The target is the UPF0102 protein AMJ77_05700 from Chloroflexota.

Target sequence: MKPGRRDLGAFGERVAAAHLEAKGYRIRARNFRCREGEIDIVAEDGDSLVFVEVRTRRGDAFGSPAESVTEAKERRLLTVARAYLQQHNDVPPNQRIDVVAVKLSRGRLLVVEHIEGAIADRELD

Starting minibinder sequence: QIKSTYTMELTDKRAILKKLKNMKRWKPIVKSKNARDQYKKKFRRIIRKHIKLLKEHKKLMRALNGDDDDDDDDDDDDDLDFNDDDIEYVEEQ

In silico complex, binder last:
Amino acid sequence: MKPGRRDLGAFGERVAAAHLEAKGYRIRARNFRCREGEIDIVAEDGDSLVFVEVRTRRGDAFGSPAESVTEAKERRLLTVARAYLQQHNDVPPNQRIDVVAVKLSRGRLLVVEHIEGAIADRELD
Amino acid sequence: QIKSTYTMELTDKRAILKKLKNMKRWKPIVKSKNARDQYKKKFRRIIRKHIKLLKEHKKLMRALNGDDDDDDDDDDDDDLDFNDDDIEYVEEQ
Repeated sequence: MKPGRRDLGAFGERVAAAHLEAKGYRIRARNFRCREGEIDIVAEDGDSLVFVEVRTRRGDAFGSPAESVTEAKERRLLTVARAYLQQHNDVPPNQRIDVVAVKLSRGRLLVVEHIEGAIADRELD
Repeated sequence: QIKSTYTMELTDKRAILKKLKNMKRWKPIVKSKNARDQYKKKFRRIIRKHIKLLKEHKKLMRALNGDDDDDDDDDDDDDLDFNDDDIEYVEEQ
């Protein structure tokens, strides 16, 4: 049975979650959805609530797996993050959005890049 | 605004262990035997989770690339002897 693109994305999210836990984050939620979109992971990093966008790529080409998030995607992430904050009152005082990029290569090379604060936290205020 | 990039390469079981041992969060100051035991349990769980992901990555890449798998090196994943001596921490009085 051959894995599809959904399996690749699910694997990437498991990798991102494990990476965050290894850095000491506490996972609050996975695959949070609202009408406007979804957030792959919501986690705590000390006094910060962190919304995490996970991007998974097969790494056949040269280049960084952590590419810039489009302006449209930024707007959707902010909208969903604000929806999460409206539903949850017991959150850390600071908020940010991170990107975790997972690149899968032939052989044993699995690359995780983590960009903290990929979207400025002032936009969540 | 602080941006940082962190790269982890999951190449083998020893690379995972070395990476985690070098993270500041996995060298905590422990104040009791109970805190030490809970820390060791969490560390072991994180290590095992990463080892499982390494195995899954190898299988996924083989399936995605259409390789006929004629190498049988996935048995070494079961041979990683992880013991308490690999877990570092600092005891505080």

None of these binders has been made or tested; their structures and binding effects are all predictions.

## Design 1

Do the binder substitutions S to K at position 4 and L to F at position 64 weaken binding? No, they are predicted to strengthen it. K4 keeps the backbone hydrogen bond to target E116. F64, on the second helix, still lies against target P3 and R58 and now reaches L8, although binder N65 loses its hydrogen bond to target R58. The larger ring may fill this patch better, but neither substitution is tried alone. This becomes the incumbent, the best design so far and the basis for the next.

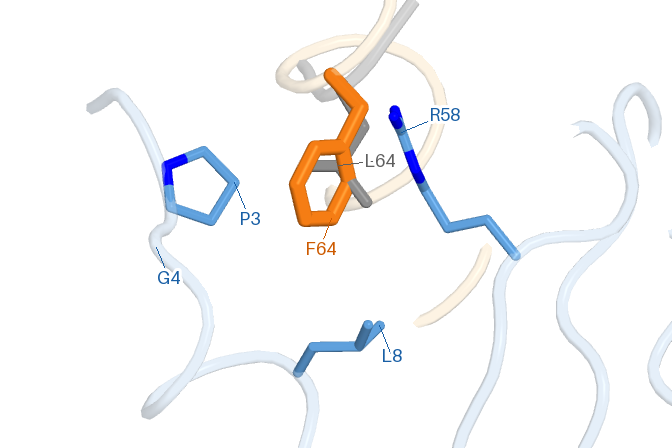
L to F at position 64, with the old side chain gray, the new one orange, and target P3, L8 and R58 blue. Each close-up shows one of several predicted models, with close polar atoms joined by dashes; the discussion ignores those that don't recur across predictions.

## Design 2

Does H to F at position 50 improve binding, or is it a liability? It improves predicted binding. On the second helix, histidine rests against target A18, while phenylalanine covers A22 as well. A nonpolar ring probably suits these alanine methyl groups better than a polar one. F50 joins the incumbent.

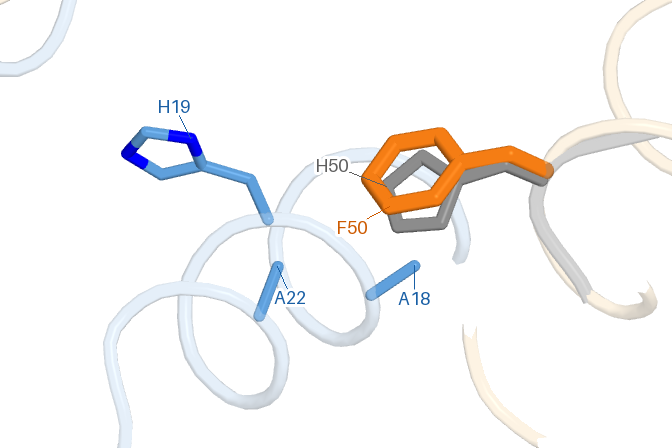
H to F at position 50, beside target A18, H19 and A22.

## Design 3

What does H to G at position 57 do to binding? It leaves computed binding about unchanged, so the incumbent stays. Histidine nestles among target F11, L104, R108, L109 and L110 and hydrogen-bonds to the backbone of S105 and L109; glycine only grazes this patch. New contacts elsewhere, including binder L10 with target L110, may compensate.

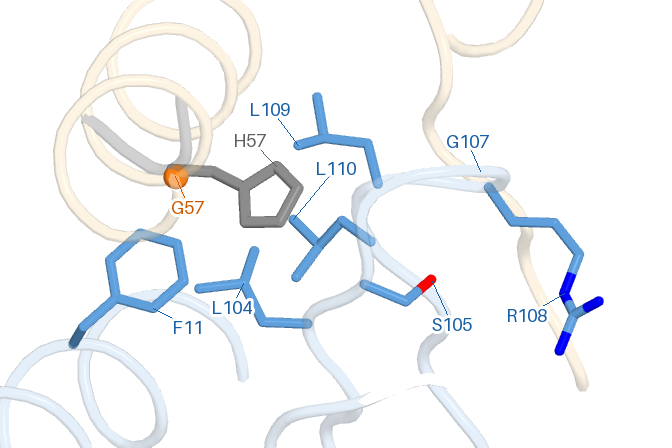
H to G at position 57, among target F11, L104, L109 and L110.

## Design 4

Does F to V at position 50 weaken binding? Yes, the predicted loss is large. Phenylalanine spans target A18 and A22, whereas valine makes no lasting contact. Being nonpolar is apparently not enough here: the side chain also needs reach. The incumbent keeps F50.

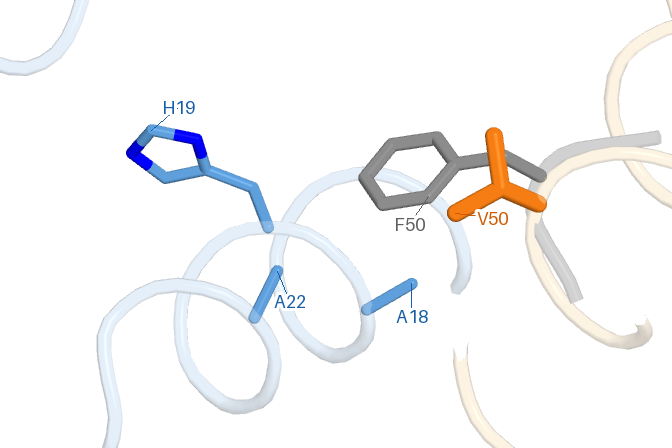
F to V at position 50, beside target A18, H19 and A22.

## Design 5

Do M to I at position 8, K to Q at position 27, K to R at position 58 and D to E at position 76 help, or are they a liability? Together they improve modelled binding, and all enter the incumbent.

E76 gains a salt bridge and a backbone hydrogen bond to target R108, where the shorter aspartate had no stable contact. Binder D79 also pairs with that arginine, and binder R58 leans against it despite the like charge. I8 keeps the backbone bond to target V112 but gives up methionine's packing with H19 and V112. Position 27 has no settled contact either way. The acidic grip on target R108 plausibly explains the gain, though no substitution is isolated.

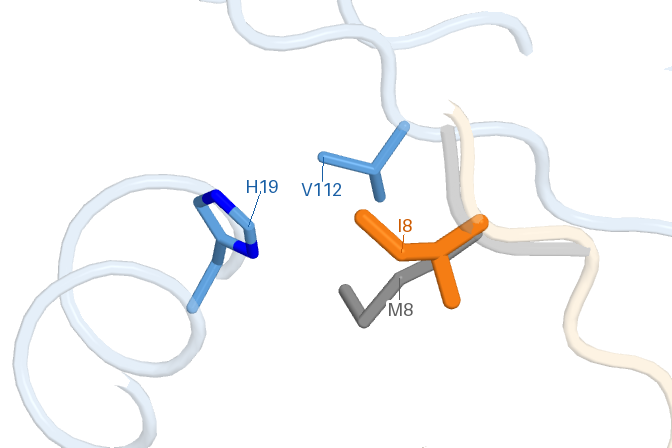
M to I at position 8, beside target H19 and V112.

## Design 6

How does K to L at position 49 affect binding? Predicted binding is about the same. Lysine's salt bridge to target E21 gives way to leucine's nonpolar contact with A18. Binder R45 takes over the pairing with target E21, which may even out the trade. The incumbent keeps K49.

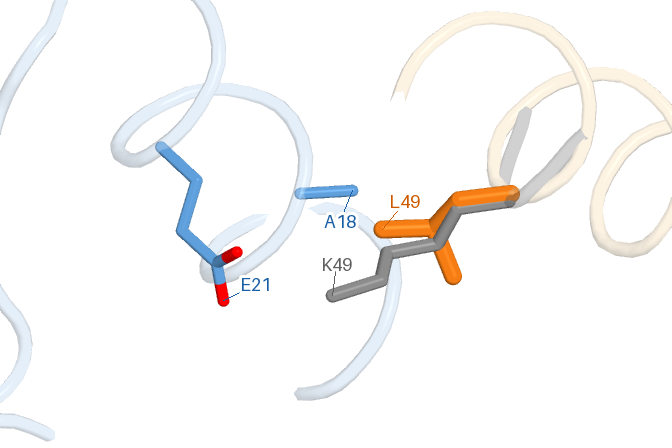
K to L at position 49, near target A18 and E21.

## Design 7

Do Y to T at position 6 and M to L at position 23 weaken binding? Yes, computed binding falls sharply, and neither is kept. On the binder's strand, T6 retains the backbone bond to target H114 and adds a hydrogen bond to K23, but loses tyrosine's packing against H114 and E116. Binder residue 23 shifts from target K23 to A22. The missing ring is a plausible cause, though this design cannot separate the substitutions.

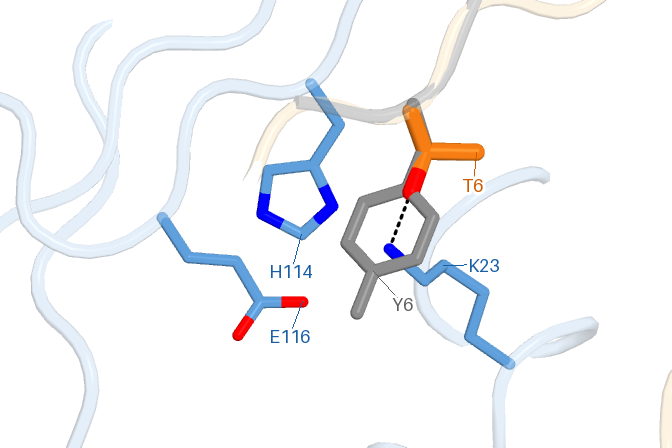
Y to T at position 6, near target K23, H114 and E116.

## Design 8

Are E to W at position 9, I to Y at position 46, L to W at position 53 and H to L at position 57 an improvement or a liability? They are a severe predicted liability and are dropped. In the incumbent, E9 meets target L109, I46 meets target E21 and A22, and L53 and H57 both touch target F11. Bulkier residues may crowd the interface, but the new binder cannot be placed reliably, so its contacts are unknown.

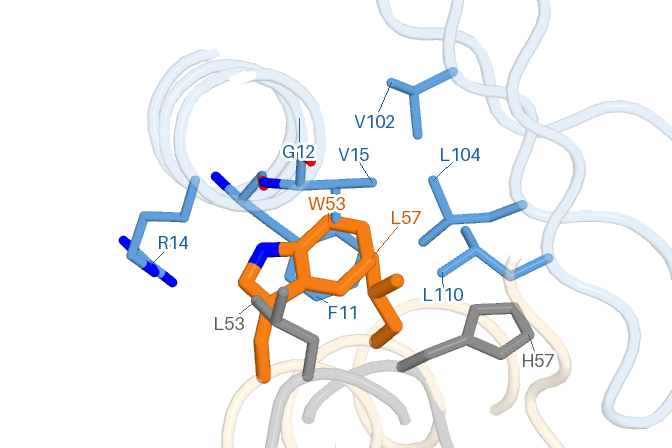
H to L at position 57 and L to W at position 53, laid onto the incumbent's pose near target F11, V15 and L104.

## Design 9

What does H to G at position 57 do to the present incumbent? This time it impairs predicted binding, and H57 stays. Histidine's broad contact again shrinks, leaving glycine just brushing target F11 and L104. Binder Y6 also loses its packing with target H114, and binder E76 its backbone bond to target R108. The cost of a substitution seems to depend on the surrounding sequence.

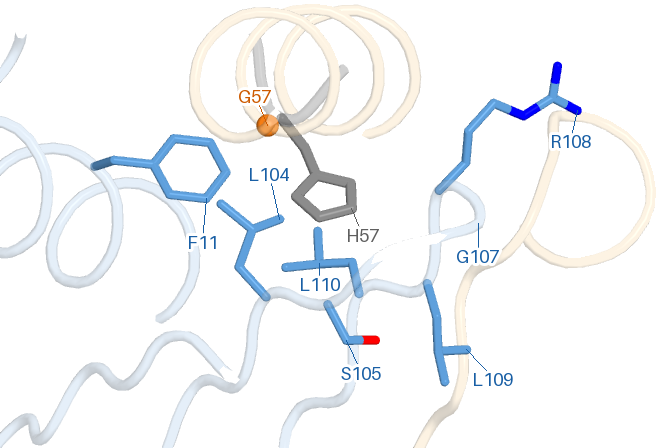
H to G at position 57, among target F11, L104, R108 and L110.

## Design 10

Do I to N at position 46 and K to R at position 49 weaken binding? Yes, greatly, by prediction, so the incumbent stands. R49 preserves the salt bridge to target E21 and touches A18, but approaches the like charge of target R30. N46 keeps isoleucine's contact with target A22 and loses E21. Repulsion, a polar amide against alanine, or both could be responsible.

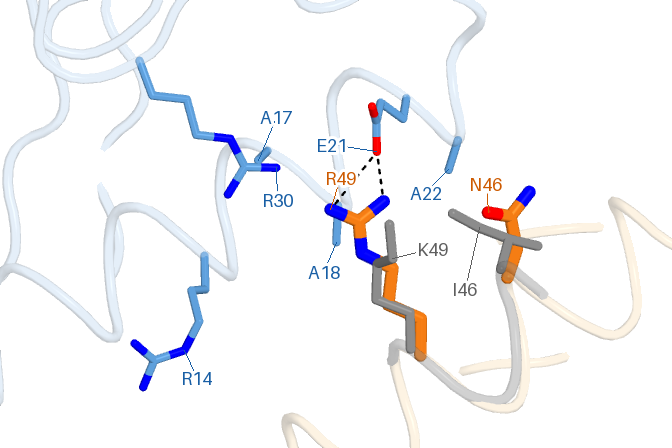
I to N at position 46 and K to R at position 49, near target A18, E21, A22 and R30.

## Design 11

Do Y to F at position 6, L to H at position 10, R to Y at position 58 and F to G at position 64 help or hurt? They are predicted to hurt badly, and none is kept. No trustworthy bound structure emerges to show why. Glycine removes the ring that covered target P3, L8 and R58, but the other substitutions could disturb the strand pairing at target H114 and L110 or the contact with R108.

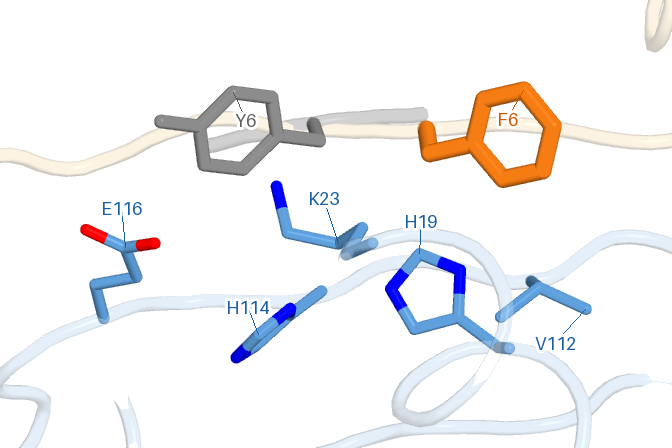
Y to F at position 6, laid onto the incumbent's pose near target H114 and E116.

## Design 12

What happens to binding with K to I at position 3, T to N at position 5, R to H at position 45 and M to F at position 61? It is heavily impaired in the prediction, and the incumbent holds. I3 loses lysine's hold on target I115 and A118, N5 leaves target E113, and H45 loses a faint contact with target E21. F61 merely skims target S105, where methionine fitted against R58 and L104. These losses may add up.

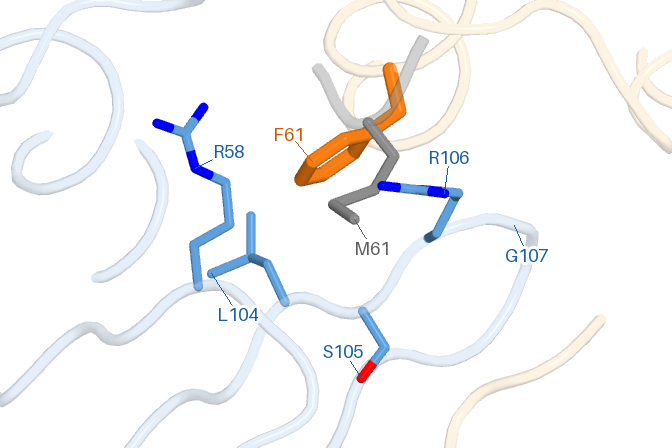
M to F at position 61, near target R58, L104 and S105.

## Design 13

Does M to L at position 23 weaken binding on its own? No, predicted binding looks unaffected, and the incumbent keeps M23. Either side chain rests against target K23. This suggests that the loss in design 7 comes from replacing binder Y6, alone or in combination.

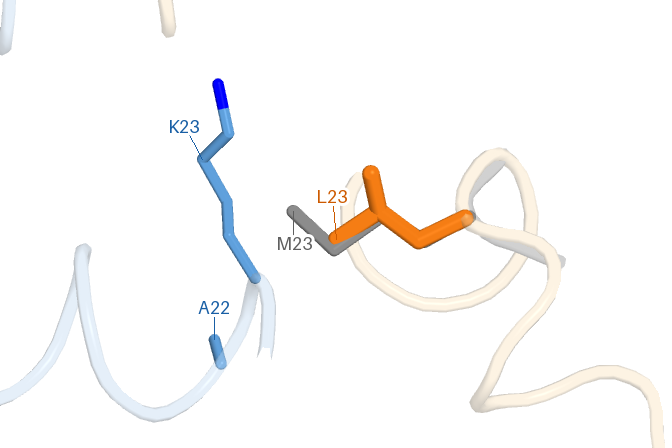
M to L at position 23, beside target A22 and K23.

## Design 14

Does T to K at position 11 improve binding, or is it a liability? It is a predicted liability and is dropped. This loop residue still touches target L109, but binder E9 no longer does, and binder E76 loses its backbone bond to target R108. Extra positive charge near that arginine may be unwelcome, though the contacts do not establish this.

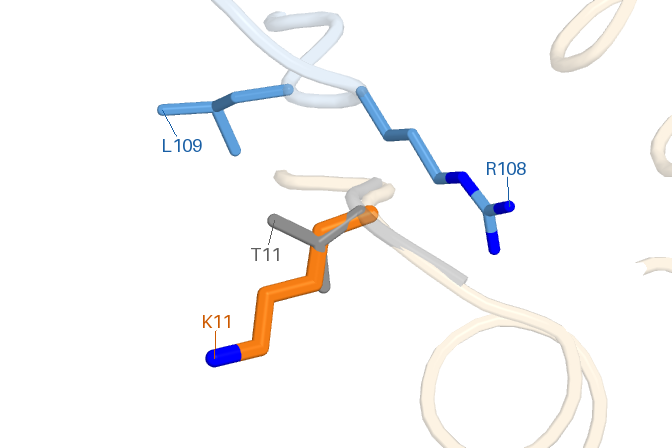
T to K at position 11, beside target R108 and L109.

## Design 15

What do T to S at position 11 and M to E at position 61 do to binding? They impair modelled binding, so the incumbent remains. Serine lacks threonine's methyl group and scarcely reaches target L109. E61 forms a salt bridge with target R58 but gives up methionine's packing there and against L104. The new charge pair apparently cannot repay the lost contacts.

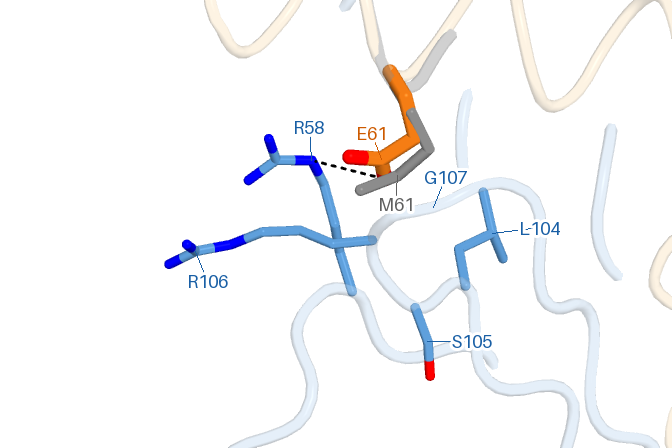
M to E at position 61, near target R58 and L104.

## Design 16

Do R to K at position 45, F to K at position 50, L to W at position 53 and R to E at position 58 weaken binding? Yes, it is expected to be far weaker, and none is kept. The bound arrangement is too uncertain to read. Position 45 had only a glancing contact, and E58 might suit target R108, so suspicion falls on a charge facing target A18 and A22 and a bulky ring facing F11, R14 and V15.

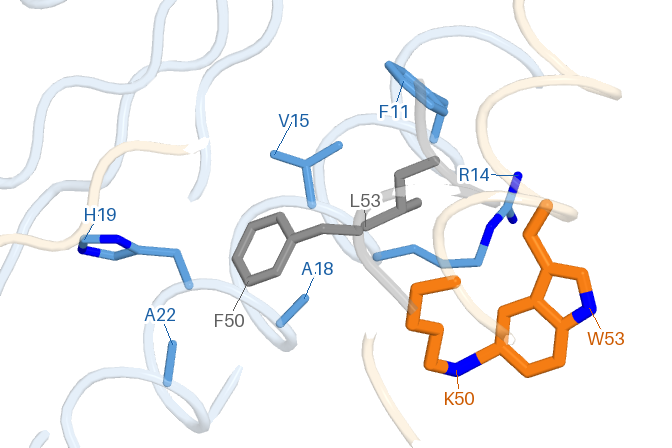
F to K at position 50 and L to W at position 53, laid onto the incumbent's pose near target F11, V15, A18 and A22.

## What the target favors

Design 5 is the best overall, with far better predicted binding than the start. It carries its own substitutions and those of designs 1 and 2.

Final sequence: QIKKTYTIELTDKRAILKKLKNMKRWQPIVKSKNARDQYKKKFRRIIRKFIKLLKEHRKLMRAFNGDDDDDDDDDEDDDLDFNDDDIEYVEEQ

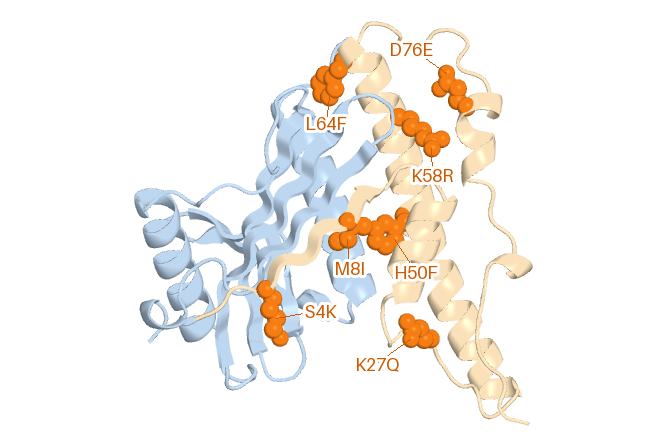
The final complex, with the target pale blue, the binder pale orange, and side chains that differ from the start as orange spheres.

So what does this target want? The predictions favor a binder strand whose residues 4, 6, 8 and 10 pair with the backbone of target E116, H114, V112 and L110, probably with tyrosine at 6 and threonine just beyond at 11.

Along the binder's second helix they favor a largely nonpolar face. The clearest case is the ring of F50 over target A18 and A22; support for binder I46, L53, M61 and F64 comes only from combined substitutions. Binder H57 matters in the final sequence, and acidic residues at 76 and 79 appear to suit target R108. Binder positions 23 and 49 tolerate leucine.

The predictions argue against a short side chain at 50, lysine at 11 and glycine at 57, and less certainly against polar residues at 46 or 61 and tryptophan at 53.